# Side-chain replacements in a minibinder against a Nostocales HEPN domain-containing protein

The target, a HEPN domain-containing protein from Nostocales: MAIPFTDREMEKAWSQNLCAYKNSQETSRTNAHRLLLFYAVECGLKAILMKRKGHKRSDSCTDISECQHNINKLLDCLGAGGSLNLPEIFISEVFDTRNNKEERKLNSGQINQMWRYGGKVISIVTQKQKASDEDIENKLLAISKWIMGEIERL

The starting 67-residue minibinder: MSGSKEELIAAIRKRYDEEYPEVVPDEEFEKVASQIMVVIDDFFGGNISVERYVRLAVYMLKLWLGN

Backbone model:
């Protein structure tokens, strides 16, 4: 059984993760630091979704159950527009059990796993455009700015 | 927007106390308010009215200190 959280707890988590991210020292630009921003964005989007739908508990909001950690799905549910969507990415190649190189493609719902386990962005899937973890972080910052505006309107 | 940090925290404290009857120690309030102010400053770069700043800060403080 999934543990329910309230809309207020989601808002609190948004605020606290965002504050931790913004108050970190500049030398803390690690995957752990970027995860704070990811979680702030995820919690902020879920808080807005719950508030708009009038749900006090996360287990009452089917959109949250369906979206899970997928930032683009959460944005779509909120009508935020496609310009904020995170791209699909490739991360560093690994070797399979036969010692051949394996490409790893991730969508917006797997960014947290990448940073949790030490992955590194190498390109955007579209045209294999070279990209970095900072490029994805900057897109999350743009979403964070949108969230701040929406929170003020609740 | 200009003004000393202390003056802004005092304005935030005044509005928080008007809206919420809870007693929060000055040290705890100032510590949390200072962290929230970093976020607001970063988001707006000073291009925000004092009224909007205080309203947003009080909202975020309630999330941290309420209940």
């Amino acid at each position: 059984m999934a543990i329910p959280f309230t809309d207020r707890e989601m808002e609190k988590a948004w605020s606290q993760n965002l504050c931790a991210y913004k108050n970190s020292q500049e030398t803390s630009r690690t995957n752990a630091h970027r995860l704070l921003l990811f979680y702030a964005v995820e919690c902020g989007l879920k808080a807005i979704l719950m508030k708009r739908k009038g749900h006090k508990r996360s287990d009452s909001c089917t959109d949250i159950s369906e979206c899970q950690h997928n930032i683009n799905k959460l944005l779509d549910c909120l009508g935020a527009g496609g310009s904020l969507n995170l791209p699909e990415i490739f991360i560093s190649e690994v070797f399979d059990t036969r010692n051949n190189k394996e490409e790893r493609k991730l969508n917006s719902g797997q960014i947290n796993q990448m940073w949790r386990y030490g992955g590194k962005v190498i390109s955007i899937v579209t045209q294999k455009q070279k990209a970095s973890d900072e490029d994805i972080e900057n897109k999350l910052l743009a979403i964070s700015k949108w969230i701040m505006g929406e929170i003020e309107r609740l | 927007m200009s003004g000393s940090k202390e003056e802004l925290i005092a304005a935030i404290r005044k509005r928080y106390d008007e809206e919420y009857p809870e007693v929060v120690p000055d040290e705890e309030f100032e510590k949390v308010a200072s962290q929230i102010m970093v976020v607001i400053d970063d988001f707006f770069g000073g291009n925000i009215s004092v009224e909007r700043y205080v309203r947003l800060a009080v909202y975020m403080l309630k999330l941290w200190l309420g209940n």

The site spanned two helical stretches of the target, Arg8 to Asn23 and Leu141 to Glu152. Trp14, Leu18, Cys19, Met148 and Ile151 offered nonpolar surface, among charged residues such as Glu11, Lys22, Lys145 and Glu152. The binder laid its second and third helices against this surface.

All structures here were modeled, so every effect on binding is a prediction, not a measurement. Each candidate was built on the current lead, the best design so far, and compared with it.

## Candidate 1: V39I/D42A

On binder helix 2, Val39 rested against target Leu18, Cys19 and Lys22, while Asp42 formed a salt bridge with that lysine. The candidate scored below the starting design and could not be placed reliably on the target. Extra bulk at 39 or the missing charge at 42 may have been responsible.

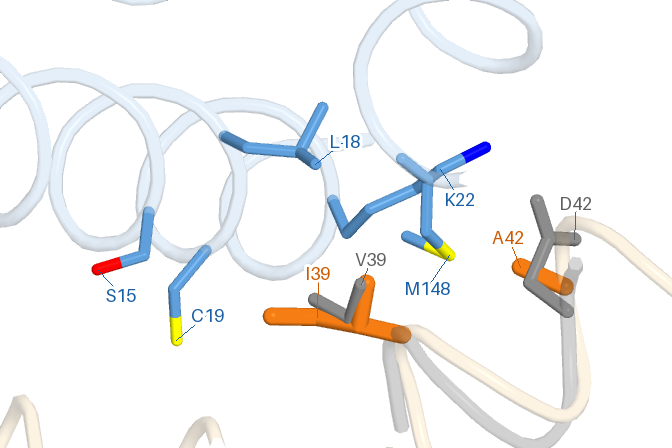
V39I/D42A near target Leu18, Cys19 and Lys22, with old side chains gray, new ones orange and target residues blue. Here and below, any dashes link polar atoms that lie close in one sampled model; the text counts only contacts that most of the models share.

## Candidate 2: V38R/F43Y

Also on helix 2, binder Val38 touched target Lys22 and Asn23, and Phe43 reached from target Leu18 and Lys22 across to Ser144, Lys145 and Met148. This pair scored below the starting design, again without a dependable binding geometry. Arginine may have been repelled by Lys22, or the tyrosine hydroxyl may have been costly to bury.

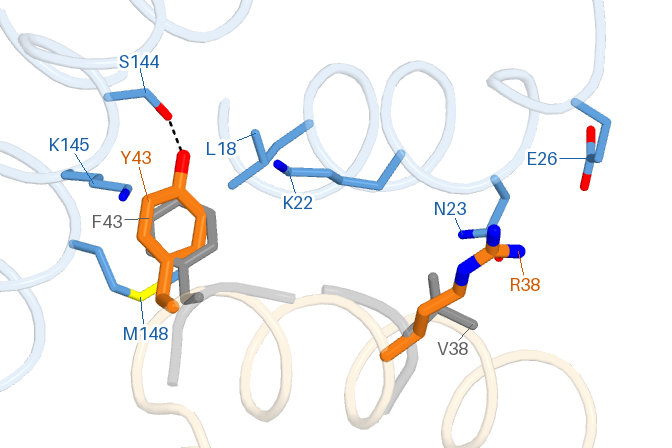
V38R/F43Y among target Leu18, Lys22, Asn23, Lys145 and Met148.

## Candidate 3: W64F

Near the end of helix 3, binder Trp64 covered target Ser15, Gln16 and Cys19 and hydrogen-bonded to the serine. Phenylalanine scored below it. The smaller ring kept Gln16 and Cys19 but lost Ser15, which binder Leu63 now touched. A ring without a polar group probably suited this partly polar patch less well.

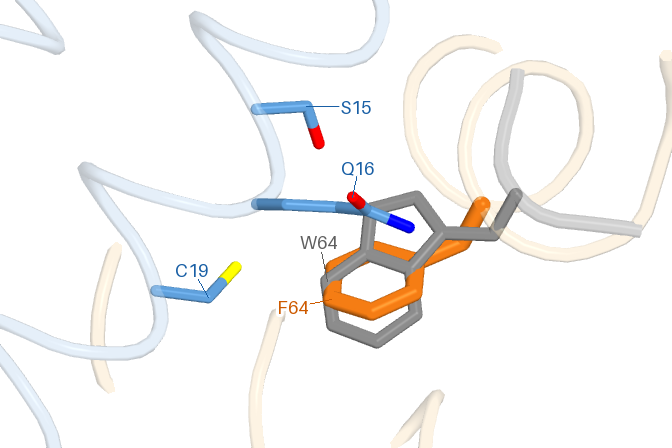
W64F beside target Ser15, Gln16 and Cys19.

## Candidate 4: R52H/Y59R

On helix 3, binder Arg52 formed a salt bridge with target Glu152, while Tyr59 hydrogen-bonded to target Glu11 and leaned on Ile151. The candidate scored about level with the starting design and was not kept. His52 only grazed Glu152, whereas Arg59 retained Ile151 and paired with Glu11, though close to the positive target Lys51. The new salt bridge may have offset the lost one.

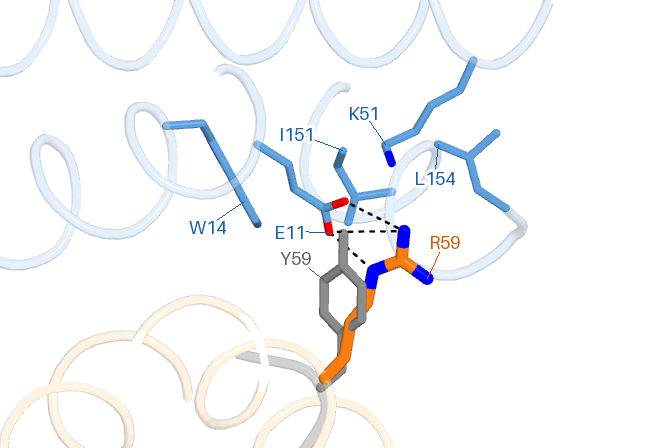
Y59R with target Glu11, Lys51 and Ile151.

## Candidate 5: L63A

Binder Leu63, on helix 3, lay against target Glu11 and Trp14. With alanine there, the candidate scored far above the starting design and became the current lead.

Ala63 touched only Glu11, and the hydrogen bonds from binder Lys62 to target Arg8 and from Trp64 to target Ser15 disappeared. However, binder Gln35 and Ile36 now reached target Cys19, and Arg52 added packing against target Glu152. Such distant gains suggested that leucine had propped the binder away, and that a small side chain let both helices settle.

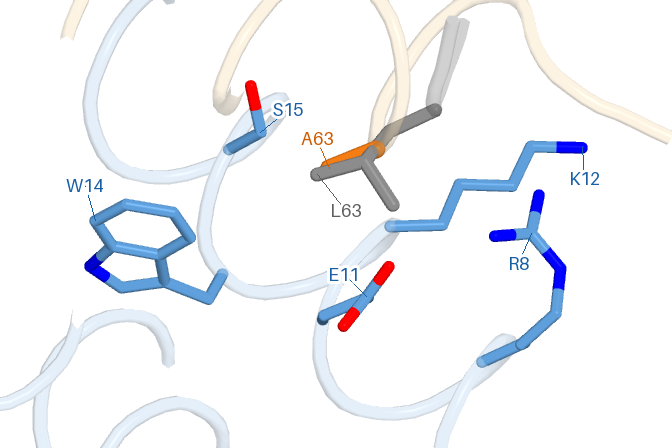
L63A facing target Glu11, Trp14 and Ser15.

## Candidate 6: F44L/R52Q

Binder Phe44, on helix 2, rested on target Lys145, and Arg52 held its salt bridge to target Glu152. The replacements scored far below the current lead. Leu44 touched target Lys145 and Met148, Gln52 hydrogen-bonded to Glu152, and binder Arg55 took over the salt bridge, while Val38 lost target Lys22. Losing the ring or the charge may have mattered, but the contacts did not explain so large a drop.

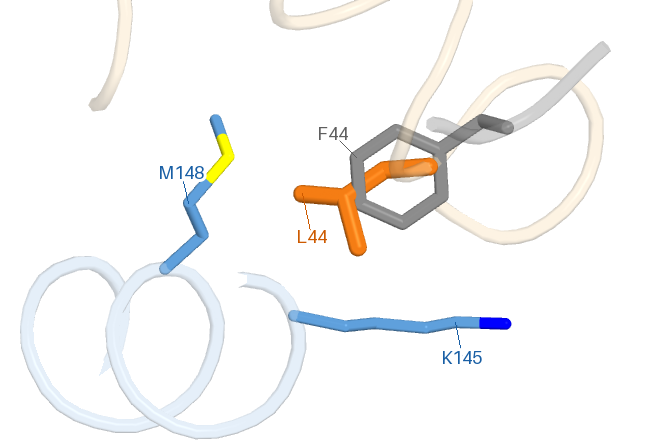
F44L next to target Lys145 and Met148.

## Candidate 7: K62D

Binder Lys62, on helix 3, sat near another positive charge, target Arg8. Reversing its charge left the candidate about even with the current lead, so lysine stayed. Asp62 did form a salt bridge with Arg8, but ion pairs often barely repay the cost of displacing water, which may have been the case here.

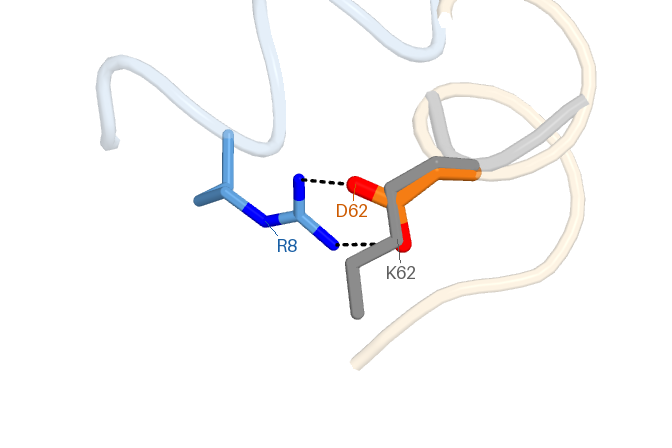
K62D opposite target Arg8.

## Candidate 8: I36Q/Y59F

Binder Ile36, on helix 2, touched target Cys19, while Tyr59 contacted target Glu11, Trp14 and Ile151 and hydrogen-bonded to the glutamate. This candidate scored far below the current lead. Gln36 scarcely reached the target, Phe59 kept only Ile151, and binder Gln35 lost Cys19, although some contacts formed elsewhere. Removing the hydroxyl that served Glu11 was a plausible cause, inseparable here from the change at 36.

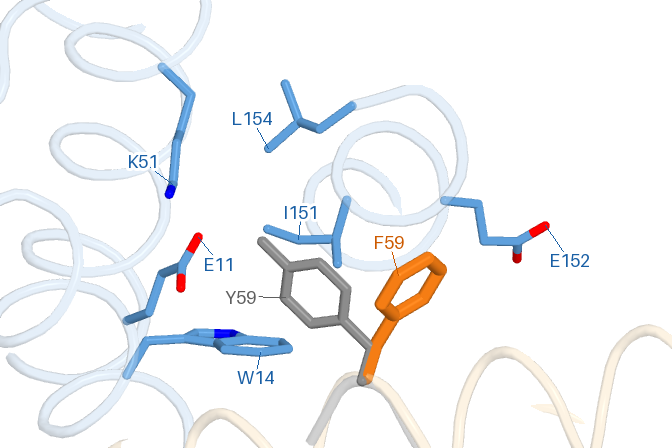
Y59F among target Glu11, Trp14 and Ile151.

## Candidate 9: D42N/R52K

Binder Asp42 and Arg52 formed salt bridges with target Lys22 and Glu152, respectively. Together, the replacements scored below the current lead. Asn42 held Lys22 through a hydrogen bond, and Lys52 merely brushed Glu152, which paired with binder Arg55 instead. That substitute apparently did not make up for the original ion pairs.

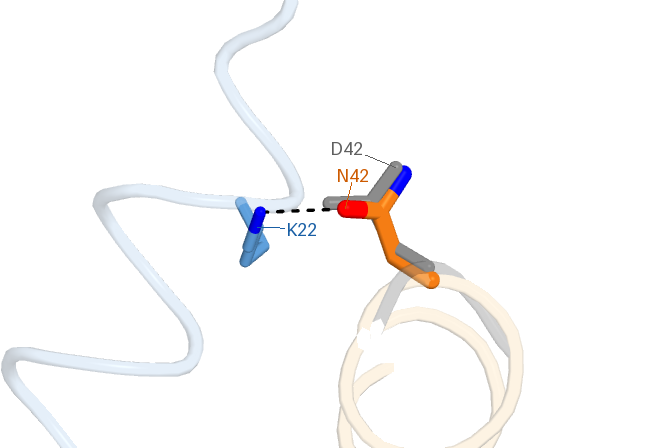
D42N beside target Lys22.

## Candidate 10: F43R

Binder Phe43 sat among target Leu18, Lys22, Leu141, Ser144, Lys145 and Met148. The arginine variant scored below the current lead. Arg43 retained only Lys145 and Met148 and brought a positive charge close to that lysine. This pocket, lined by nonpolar residues and lysine stems, seemed to prefer an uncharged, nonpolar ring.

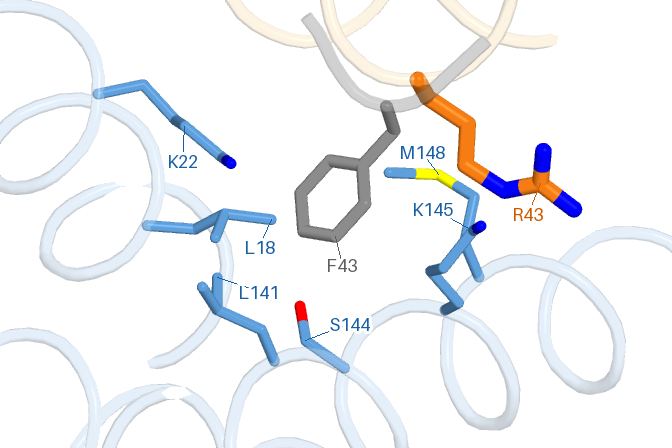
F43R amid target Leu18, Lys22, Leu141, Lys145 and Met148.

## Candidate 11: I36V/F44Y

Binder Ile36 touched target Cys19, and Phe44 lay on target Lys145. The pair scored above the current lead and was carried forward. Val36 made little contact with Cys19, while Tyr44 stayed on Lys145. On helix 3, binder Met60 gained target Met148 and Lys62 formed a salt bridge with target Glu11, though Arg52 lost its packing against target Glu152. A small reseating may have helped, but neither replacement could be credited alone.

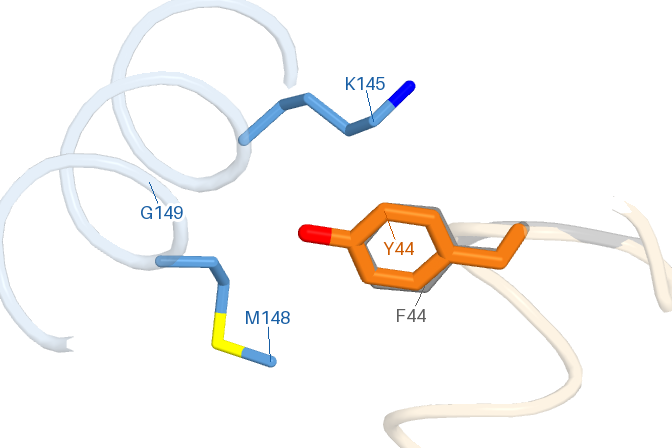
F44Y near target Lys145, Met148 and Gly149.

## Candidate 12: Q35K/Y59K

Binder Gln35, on helix 2, touched target Cys19 and Asn23, with a backbone hydrogen bond to the latter; Tyr59 engaged target Glu11, Trp14 and Ile151. Scoring roughly level with the current lead, the candidate was not adopted. Lys35 reproduced the glutamine's contacts. Lys59 kept Ile151 but gave up Glu11 and Trp14 for a hydrogen bond to the backbone of target Leu154. That bond, with a new salt bridge from binder Arg55 to target Glu152, perhaps balanced the losses.

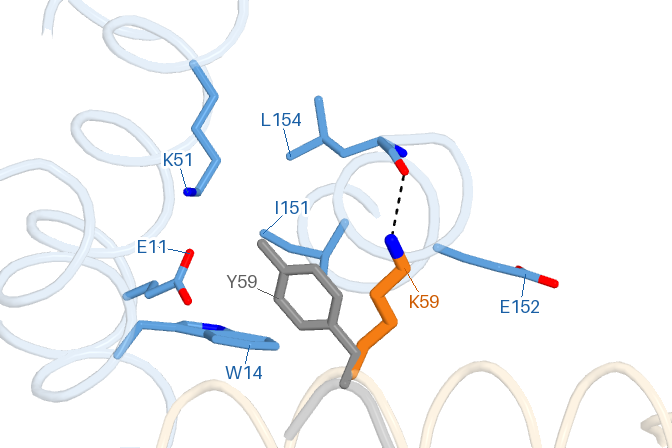
Y59K with target Glu11, Trp14, Ile151 and Leu154.

## Candidate 13: V58T/W64Y

On helix 3, binder Val58 had no persistent target contact, and Trp64 by now touched only target Gln16 and Cys19. This candidate scored above the current lead and took its place. Thr58 remained off the interface, whereas Tyr64 added target Ser15 and a backbone hydrogen bond to Gln16, and binder Ala63 reached target Trp14. A ring with a polar tip probably fitted this patch well, although a contribution from Thr58 could not be excluded.

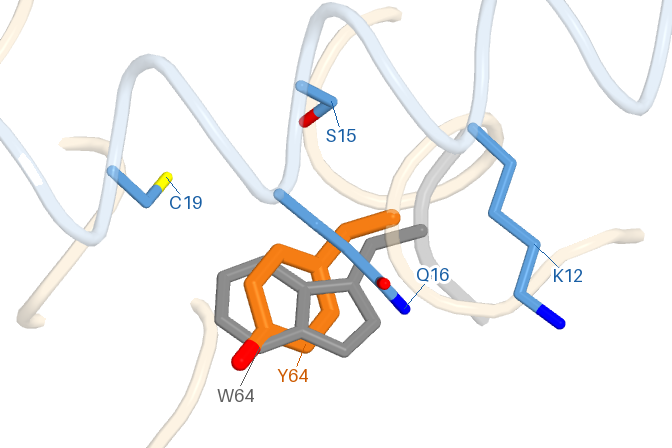
W64Y against target Ser15, Gln16 and Cys19.

## Candidate 14: A63I

Binder Ala63 now contacted both target Glu11 and Trp14. With isoleucine, the design scored far below the current lead. Ile63 kept both and added target Ser15, but binder Phe43 lost target Leu141, Tyr44 moved from target Lys145 to Met148, and Tyr59 lost its packing against Glu11. The branched side chain likely acted as a wedge, gaining local contact at the expense of the wider fit.

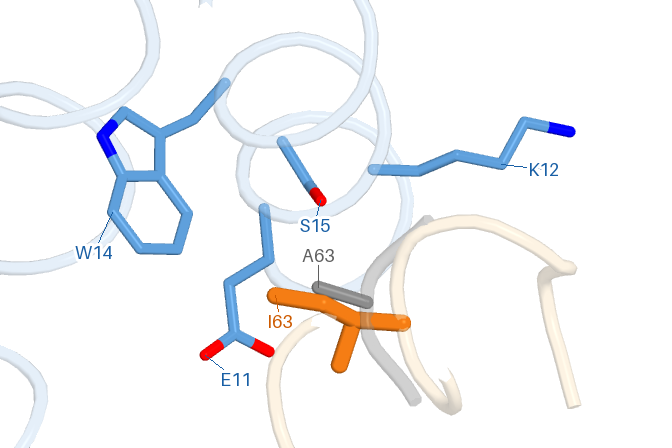
A63I facing target Glu11, Trp14 and Ser15.

## Candidate 15: I40K/Y64R

Binder Ile40, on helix 2, lightly brushed target Met148, while Tyr64 covered target Ser15, Gln16 and Cys19. The candidate scored far below the current lead, and no reliable arrangement of the complex emerged. A charge near the nonpolar Met148 or the loss of the ring at 64 could each have contributed.

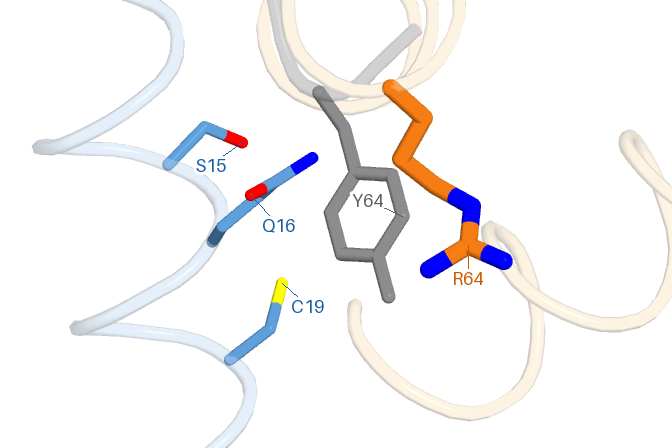
Y64R laid onto the earlier design's pose, beside target Ser15, Gln16 and Cys19.

## Candidate 16: R52K/M60Y

Binder Arg52 paired with target Glu152, and Met60 lay against target Trp14 and Met148, with a backbone hydrogen bond to Ser15. These replacements scored below the current lead. Lys52 kept the salt bridge, and Tyr60 even added a hydrogen bond to Trp14. Yet binder Phe43, Tyr44 and Leu56 lost target Leu141, Lys145 and Met148, respectively. The rigid ring may have displaced its neighbors, though its effect was not isolated.

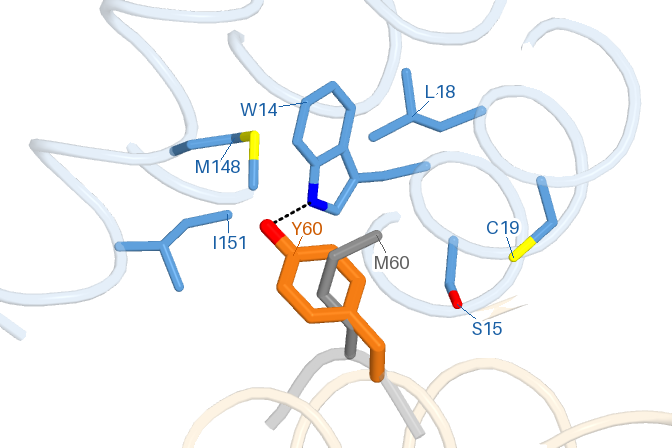
M60Y among target Trp14, Ser15 and Met148.

## Candidate 17: Q35E/A63L

Binder Gln35 rested on target Cys19 and Asn23, and Ala63 on target Glu11 and Trp14. The result scored below the current lead. Both new residues kept those partners, but binder Phe43, Tyr44 and Tyr59 lost the same contacts as with Ile63. The repeated pattern pointed to bulk at 63, without ruling out the new charge at 35.

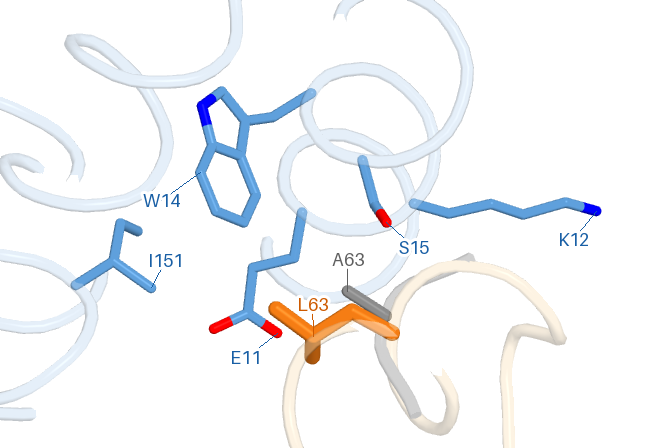
A63L near target Glu11, Trp14 and Ser15.

## Candidate 18: R55E/Y64R

Binder Arg55, on helix 3, only skimmed target Glu152, while Tyr64 lay across target Ser15, Gln16 and Cys19. This pair scored far below the current lead. Glu55 stayed at the fringe of Glu152, Arg64 lost Cys19, and binder Ala63 came away from target Trp14, despite new backbone hydrogen bonds to target Arg8. The missing ring was a likely cause, possibly compounded by repulsion between the glutamates.

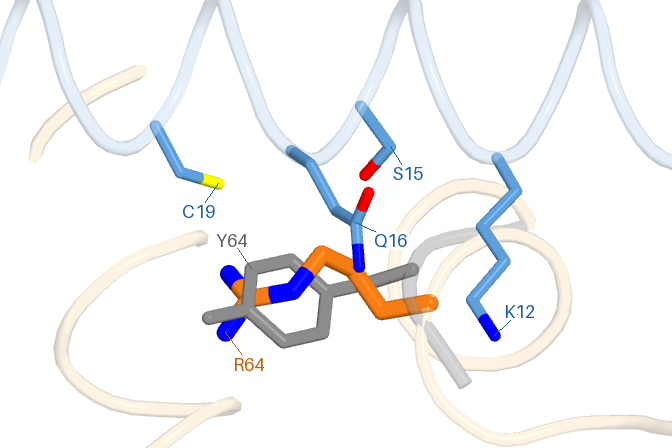
Y64R beside target Ser15, Gln16 and Cys19.

## The final design and what the predictions favored

Candidate 13, carrying I36V/F44Y/V58T/L63A/W64Y, was the best overall. It scored far above the starting design, and its interface was predicted with confidence.

Its sequence: MSGSKEELIAAIRKRYDEEYPEVVPDEEFEKVASQVMVVIDDFYGGNISVERYVRLATYMLKAYLGN

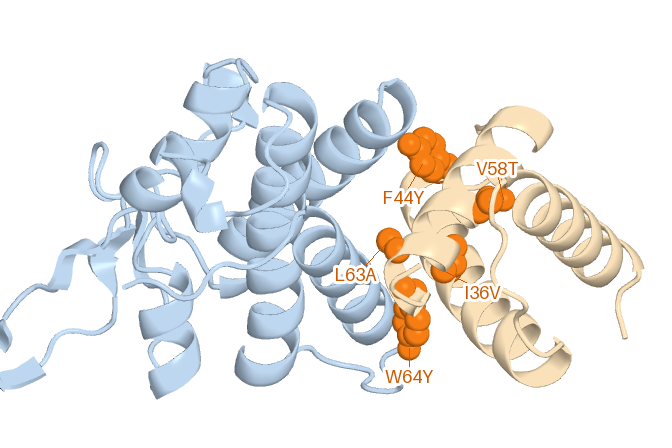
The final complex, with the target pale blue, the binder pale orange and side chains that differ from the start as orange spheres.

On binder helix 2, the predictions favored nonpolar packing: Val38 and Val39 around target Lys22, and phenylalanine at 43 between target Leu18 and Leu141. The best design also had aspartate at 42 beside Lys22 and an aromatic ring at 44 on target Lys145.

On helix 3, the clearest preference was for a small residue, alanine, at 63, opposite target Glu11 and Trp14. Around it, the models favored a polar aromatic at 64 over target Ser15, Gln16 and Cys19, flexible methionine at 60 joining Leu56 on target Met148, and arginine at 52 for target Glu152. Position 59 appeared to need a side chain that could both rest on target Ile151 and donate a hydrogen bond, as tyrosine did to Glu11.

The predictions disfavored bulk at 63, arginine at 43 and phenylalanine at 64. Paired replacements also argued, less directly, against arginine at 64, lysine at 40 and tyrosine at 60. An added local contact was no guarantee of better predicted binding, especially when packing elsewhere was lost.